Q: What surface does this minibinder cover on its target, bacterial small ribosomal subunit protein uS9?

Target: MADRQQYYGTGRRKSSTARVFLRPGKGEIKVNNRALEDYFGRETSCMIVRQPLETVDVIGKFDIYATVVGGGISGQAGAVRLGIARALVAYDEHDLAEDAEPNPNSFRRKLRARGLLTRDSRRVERKKVGLHKARRATQYSKR

Starting binder: GPMTIRDKAYELIEQLSDLGDLQSDRMLKIPAEYFAKYQGLDEEDMIALFREVFAQYKADQAQ

The predicted pose of the binder on its target:
């Protein structure tokens, strides 16, 4: 049965932020109210955006609506990609009625194996701002 | 003029590298297989192409 709900994911890449809404459908992808190919203009950026769908073998099975702001084209494609990956996980985990067994074929496991669920972990690490600022000697060693 | 397959491979490799996805040559196989499927081309041919193109990309960046 087709799902009646939509599933949501957000993605950030550098200065870009994406909000992604996913529904069962026929594979239509819109970004900022434009067709994917129109918005990014590059086939290769469209391929990057579609990576999560290919990874879990659902090309053509969802309609996706995304908004994205900030940053350049590469950052925006990365942000949308992460948002799609997270929305797919939300969809997959919504179907888990009981927690009888770990699922080695879960979308989460497949997407993590490809690095498609990784937010910028360096940003989380940089929440240690005091350490970074207190490491002025570390800055010179970067040379 | 229309982009060749090699031009498209280079462009994809450039974008994936910018996103931090390609940290070693071993990480080329999966994107090359996806590219082959997307373009309707042979996987082994695209894996070989991606190795060649990534080597060229790294050489270009070293300039």
């Amino acid at each position: 049965m087709a799902d009646r709900q939509q599933y949501y994911g957000t993605g950030r890449r550098k200065s870009s932020t994406a909000r992604v809404f996913l529904r069962p459908g026929k594979g239509e992808i819109k970004v900022n109210n434009r067709a994917l190919e129109d918005y990014f203009g590059r086939e290769t950026s469209c391929m990057i955006v579609r990576q999560p769908l290919e990874t879990v073998d659902v090309i053509g099975k969802f309609d996706i609506y995304a908004t994205v702001v900030g940053g350049g084209i590469s950052g925006q494609a990365g942000a949308v990609r992460l948002g799609i990956a997270r929305a797919l996980v939300a969809y997959d985990e919504h179907d888990l009625a009981e927690d009888a067994e770990p699922n080695p074929n879960s979308f989460r496991r497949k997407l993590r194996a490809r690095g498609l669920l990784t937010r910028d972990s360096r940003r989380v690490e940089r929440k240690k701002v005091g350490l970074h600022k207190a490491r002025r000697a570390t800055q010179y060693s970067k040379r | 003029g229309p982009m060749t397959i090699r031009d498209k491979a280079y462009e994809l490799i450039e974008q994936l590298s910018d996103l931090g996805d390609l940290q070693s040559d071993r990480m080329l196989k999966i994107p090359a297989e996806y590219f082959a499927k997307y373009q309707g081309l042979d996987e082994e041919d695209m894996i070989a192409l991606f190795r060649e193109v990534f080597a060229q990309y790294k050489a270009d960046q070293a300039q």

A: A mostly helical patch, where the target's nonpolar Met47 and Ile48 lie among polar and charged residues. All structures and outcomes here are computed, not measured, with each edit's effect inferred from a predicted interface. Edits are made to the template, the best binder so far.

Q: What comes of p.Ala9Val, p.Gln15Met and p.Ala48Glu?

A: The design ranks far lower. In helix 1, Gln15 hydrogen-bonds to target Thr44 and Ser45, whereas methionine only packs there. That loss may matter, though the other edits, which make no steady target contact, could contribute.

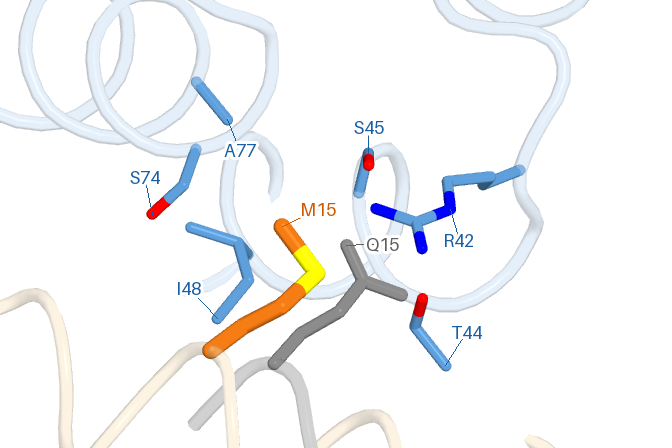
The p.Gln15Met site beside target Thr44 and Ser45, with the old side chain gray, the new orange and target residues blue. Only one of the repeated predictions is pictured each time, with dashes for its possible hydrogen bonds; the text counts only contacts that most of the models share.

Q: And p.Leu19Glu?

A: It is predicted to destabilize the complex greatly. Leu19, late in helix 1, rests against target Arg13, Ile48 and Gly78. With glutamate the binder has no reliable placement, perhaps because burying a charge there is costly.

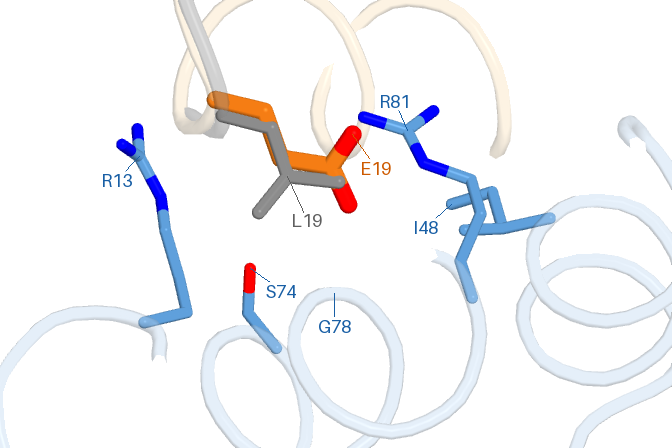
The p.Leu19Glu variant overlaid on the earlier pose, near target Arg13, Ile48 and Gly78.

Q: What about p.Asp18Ser, p.Leu19Pro and p.Tyr34His?

A: The predicted effect is strongly negative, with no dependable pose. In the template, Asp18 hydrogen-bonds to target Ser74, and Tyr34, in helix 2, to the backbone of target Met47. Proline may distort helix 1, but no edit is isolated.

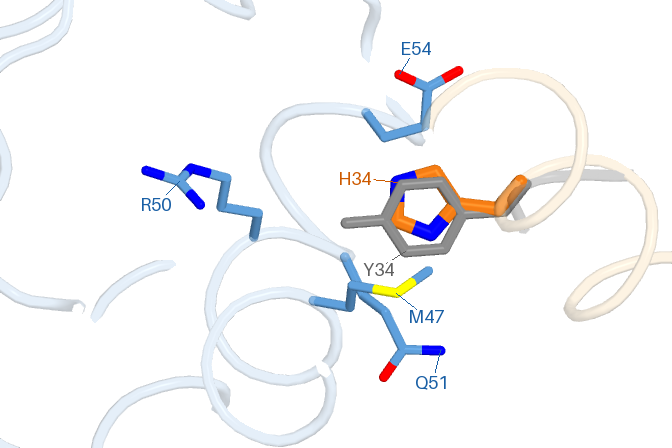
The p.Tyr34His edit overlaid on the earlier pose, near target Met47, Gln51 and Glu54.

Q: How does p.Lys8Ile fare?

A: It ranks much lower. Lys8 in helix 1 forms a salt bridge with target Glu43. Isoleucine only grazes target Glu43 and Thr44, and the binder shifts position.

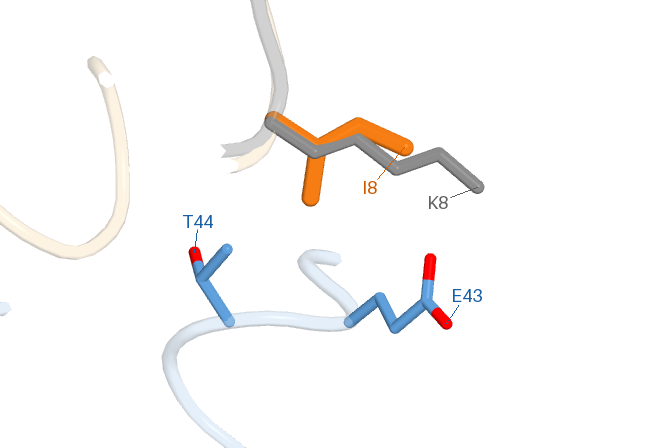
The p.Lys8Ile site near target Glu43 and Thr44, with the old binder overlaid on the new pose.

Q: And p.Gln15Ala?

A: This is predicted to be harmful. Alanine loses the hydrogen bonds to target Thr44 and Ser45 and scarcely reaches target Ile48, suggesting that glutamine's length and polar tip are useful.

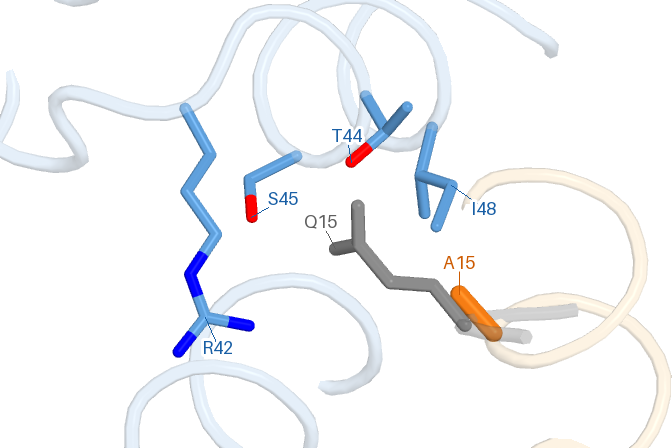
The p.Gln15Ala site beside target Thr44, Ser45 and Ile48.

Q: What do p.Asp7Glu, p.Glu11Gln and p.Lys37Arg do?

A: They are predicted to stabilize the complex, and all enter the template. Gln11 keeps the hydrogen bond to target Thr44 but gives up the salt bridge to target Arg42. Arg37, like lysine, pairs with target Glu54, and position 7 has no steady contact. These contacts do not explain the gain.

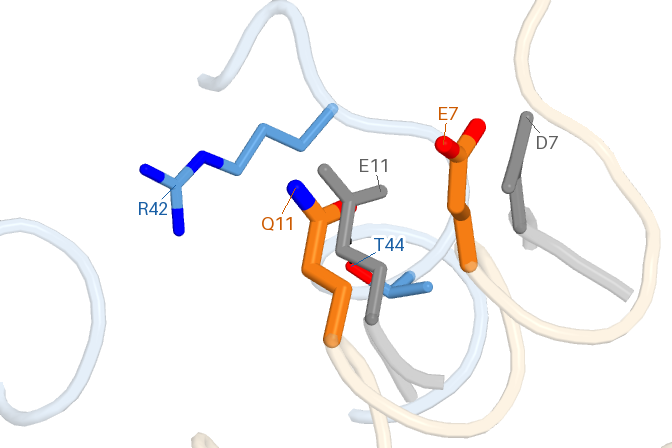
The p.Glu11Gln and p.Asp7Glu sites with target Arg42 and Thr44.

Q: What about p.Leu16Ser, p.Gly20Glu and p.Tyr34His?

A: The design ranks far below the new template, and its placement is uncertain. Leu16 had packed against target Ile48, and Tyr34 against target Met47, Gln51 and Glu54. Smaller polar replacements may cover these poorly, while losing Gly20 could strain the binder's loop.

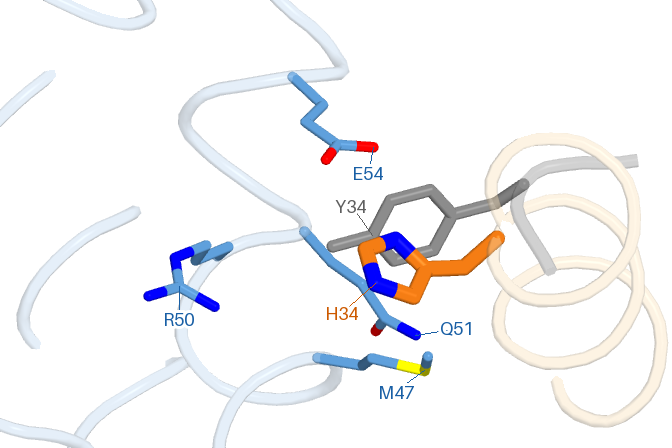
The p.Tyr34His site beside target Met47, Gln51 and Glu54.

Q: And p.Gln15Phe?

A: It is predicted to be very harmful. The ring reaches target Ser74 and Ala77 but cannot hydrogen-bond to target Thr44 and Ser45, and binder Leu19 loses touch with target Ile48. Broader packing apparently cannot replace those interactions.

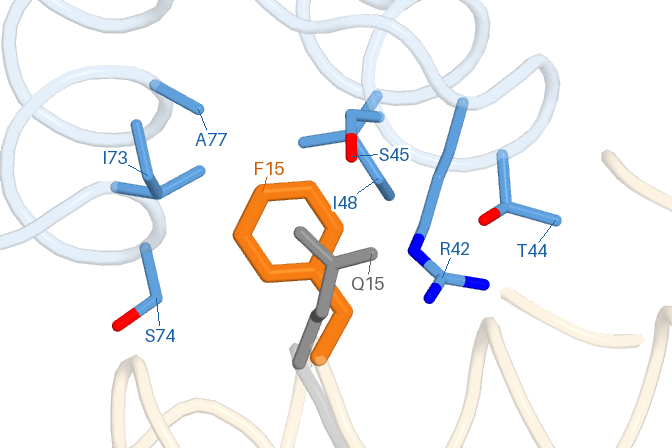
The p.Gln15Phe site among target Thr44, Ser45, Ile48, Ser74 and Ala77.

Q: What follows from p.Asp18Gln, p.Ile30Phe and p.Arg37Tyr?

A: A much lower rank. Salt bridges from Asp18 to target Lys14 and from Arg37 to target Glu54 give way to a backbone hydrogen bond and packing, respectively. Phe30, like isoleucine, lies against target Arg114. Lost charge pairing is one possible cause.

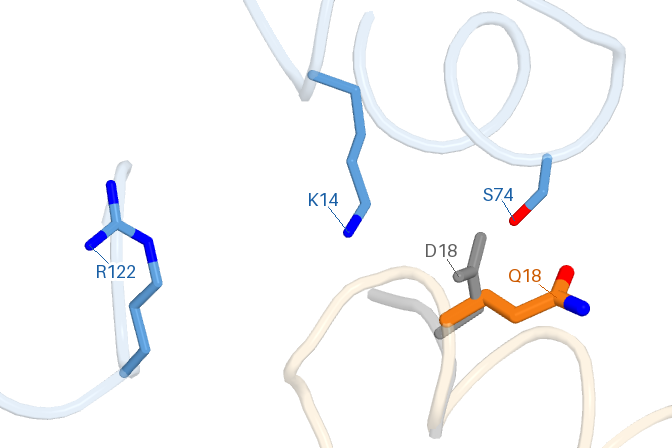
The p.Asp18Gln site near target Lys14 and Ser74.

Q: How about p.Leu19Val, p.Asp21Met and p.Gln23Arg?

A: Together they are predicted to destabilize the complex severely. Valine lacks leucine's contacts with target Ile48 and Gly78. In the loop, Met21 merely packs where aspartate formed salt bridges with target Arg13 and Arg81, while position 23 stays peripheral. Either loss could matter.

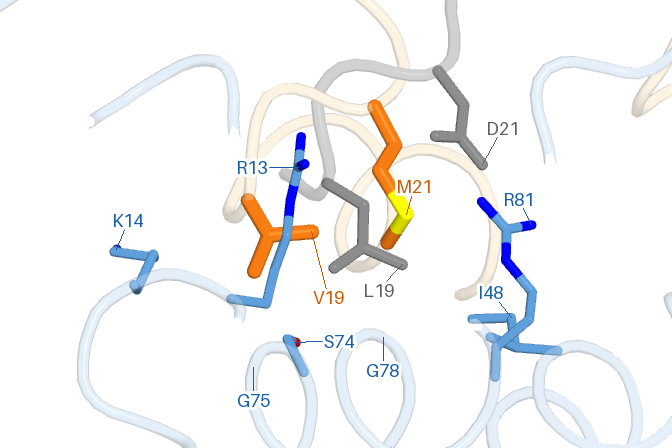
The p.Leu19Val and p.Asp21Met sites with target Arg13, Ile48 and Arg81.

Q: And p.Gln11Glu, p.Gln15Met and p.Phe54Tyr?

A: The predicted effect is negative. Glu11 regains its salt bridge to target Arg42, but Met15 again lacks glutamine's hydrogen bonds, a plausible cause. Position 54, in helix 3, has no steady target contact either way.

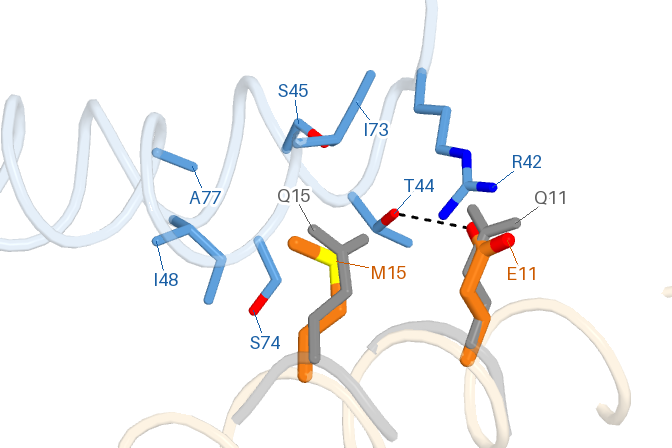
The p.Gln15Met and p.Gln11Glu sites with target Arg42, Thr44 and Ser45.

Q: What does p.Pro31Ala do?

A: It is predicted to be helpful and joins the template. Neither residue steadily touches the target, but binder Arg26 and Tyr34 gain hydrogen bonds to the backbones of target Ala113 and Gln51, respectively. Removing proline may let helix 2 settle more favorably.

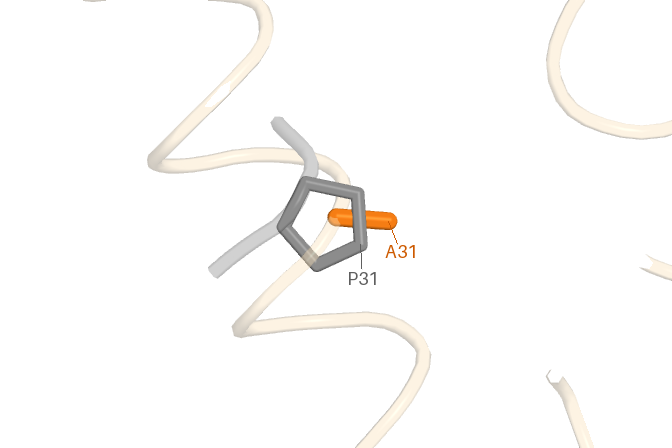
The p.Pro31Ala site, with no target residue close enough to draw.

Q: What about p.Leu12Asp, p.Met27Leu and p.Gln39Phe?

A: This design ranks far lower, without a trustworthy pose. Leu12 had contacted target Thr44 and Ile48, Met27 lay against target Arg114, and Gln39 hydrogen-bonded to target Glu43. A charge beside target Ile48 looks unfavorable, though the effects cannot be separated.

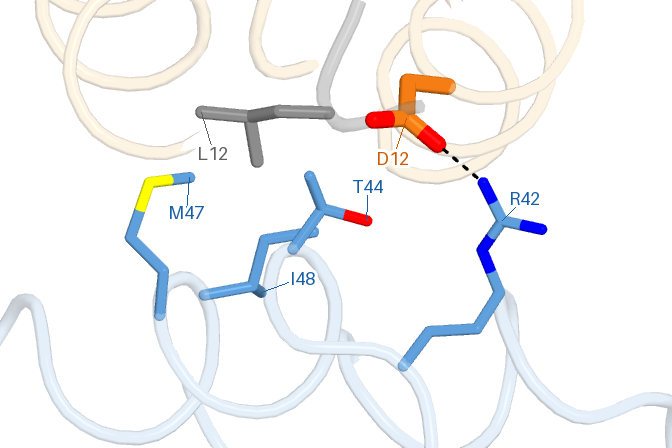
The p.Leu12Asp site near target Thr44, Met47 and Ile48.

Q: And p.Lys8Arg, p.Leu12Phe and p.Arg26Met?

A: They are predicted to be very harmful. Phe12 adds contact with target Met47, but Arg8 forms no salt bridge to target Glu43, Gln39 loses its bond to that residue, and Met26 loses the bond to target Ala113. No single cause is established.

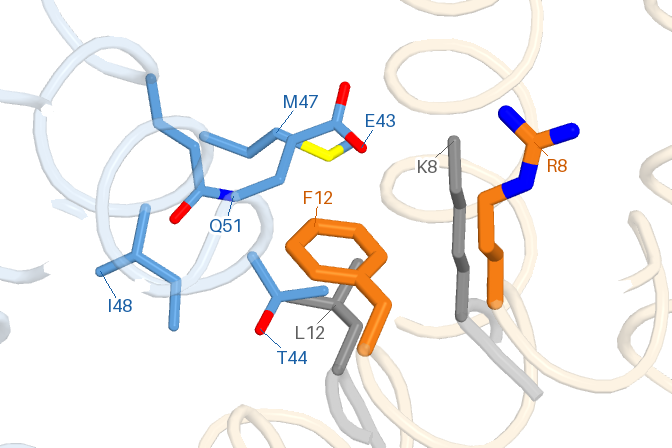
The p.Leu12Phe and p.Lys8Arg sites with target Glu43, Met47 and Ile48.

Q: How does p.Arg26Ile fare?

A: Its predicted effect is strongly negative, leaving the pose unresolved. Isoleucine's side chain cannot donate arginine's hydrogen bond to the backbone of target Ala113, which may help anchor helix 2.

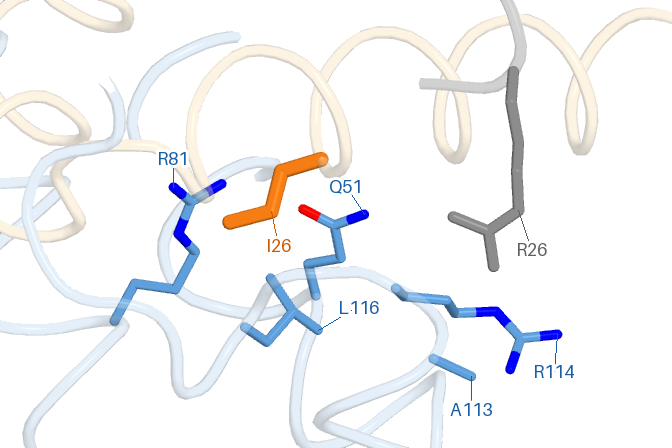
The p.Arg26Ile variant overlaid on the earlier pose, near target Ala113 and Arg114.

Q: What about p.Asp18Trp?

A: It is predicted to be harmless, ranking about level, so the template stays. Tryptophan trades the salt bridge to target Lys14 and hydrogen bond to target Ser74 for packing against both and a backbone hydrogen bond to that lysine. Binder Gln15 also gains a bond to target Ser74, perhaps compensating.

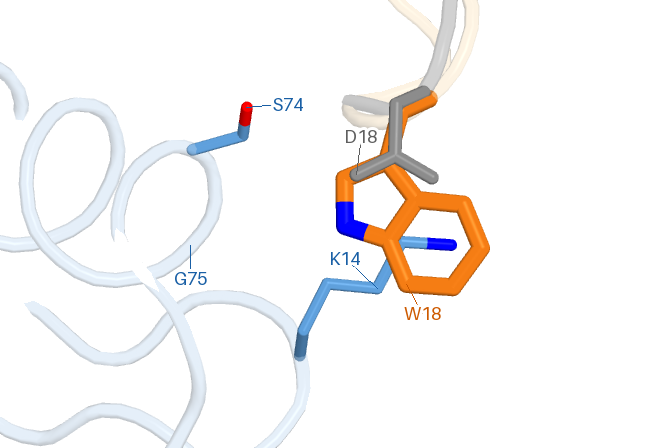
The p.Asp18Trp site beside target Lys14 and Ser74.

Q: And p.Lys8Glu?

A: The rank is essentially unchanged, and the template keeps lysine. Glu8 only brushes target Thr44 and Met47. Target Glu43 loses its salt bridge and its bond to binder Gln39 but gains one to binder Tyr38. Losing that bridge therefore seems insufficient to explain the drop with p.Lys8Ile.

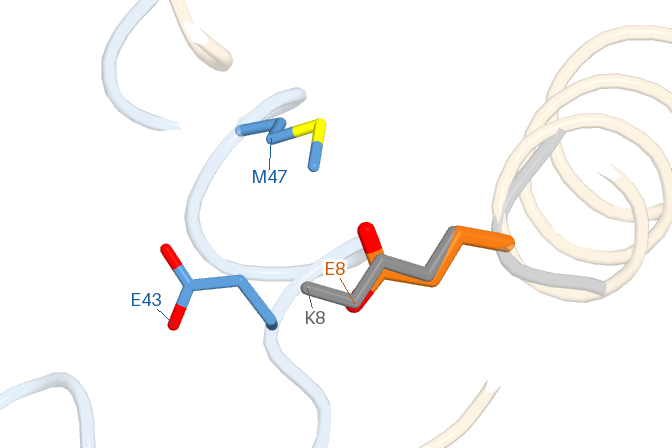
The p.Lys8Glu site near target Glu43 and Met47.

Q: Which design ranks highest overall?

A: The one carrying p.Asp7Glu, p.Glu11Gln, p.Pro31Ala and p.Lys37Arg. It ranks far above the start, with a confidently predicted interface.

Final binder: GPMTIREKAYQLIEQLSDLGDLQSDRMLKIAAEYFARYQGLDEEDMIALFREVFAQYKADQAQ

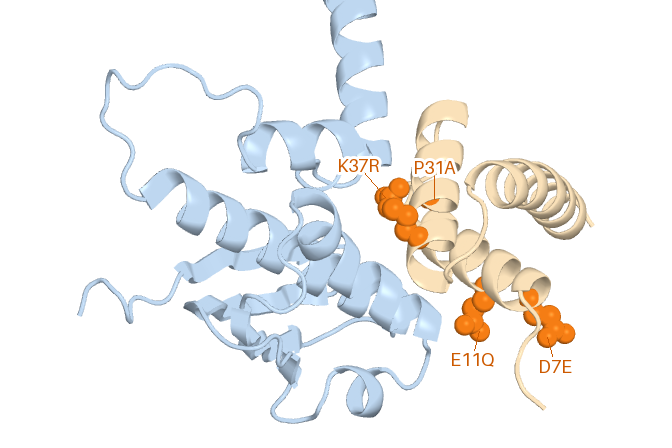
The final complex, with the target pale blue, the binder pale orange and changed side chains as orange spheres.

Q: What does this target want from a binder?

A: The predictions favor leucines at binder positions 12, 16 and 19 around target Ile48, with Gln15 hydrogen-bonding to target Thr44 and Ser45. In helix 2, they favor Arg26 reaching the target backbone and alanine over proline at 31. The best design also covers target Met47 with aromatic Tyr34, Phe35 and Tyr38, and pairs Asp21 with target Arg81 and Arg37 with target Glu54, though no design isolates these contributions.

Binder position 18 tolerates tryptophan, and position 8 accepts glutamate but not isoleucine. Above all, the predictions argue against a negative charge at 19 and nonpolar replacements for Gln15 or Arg26.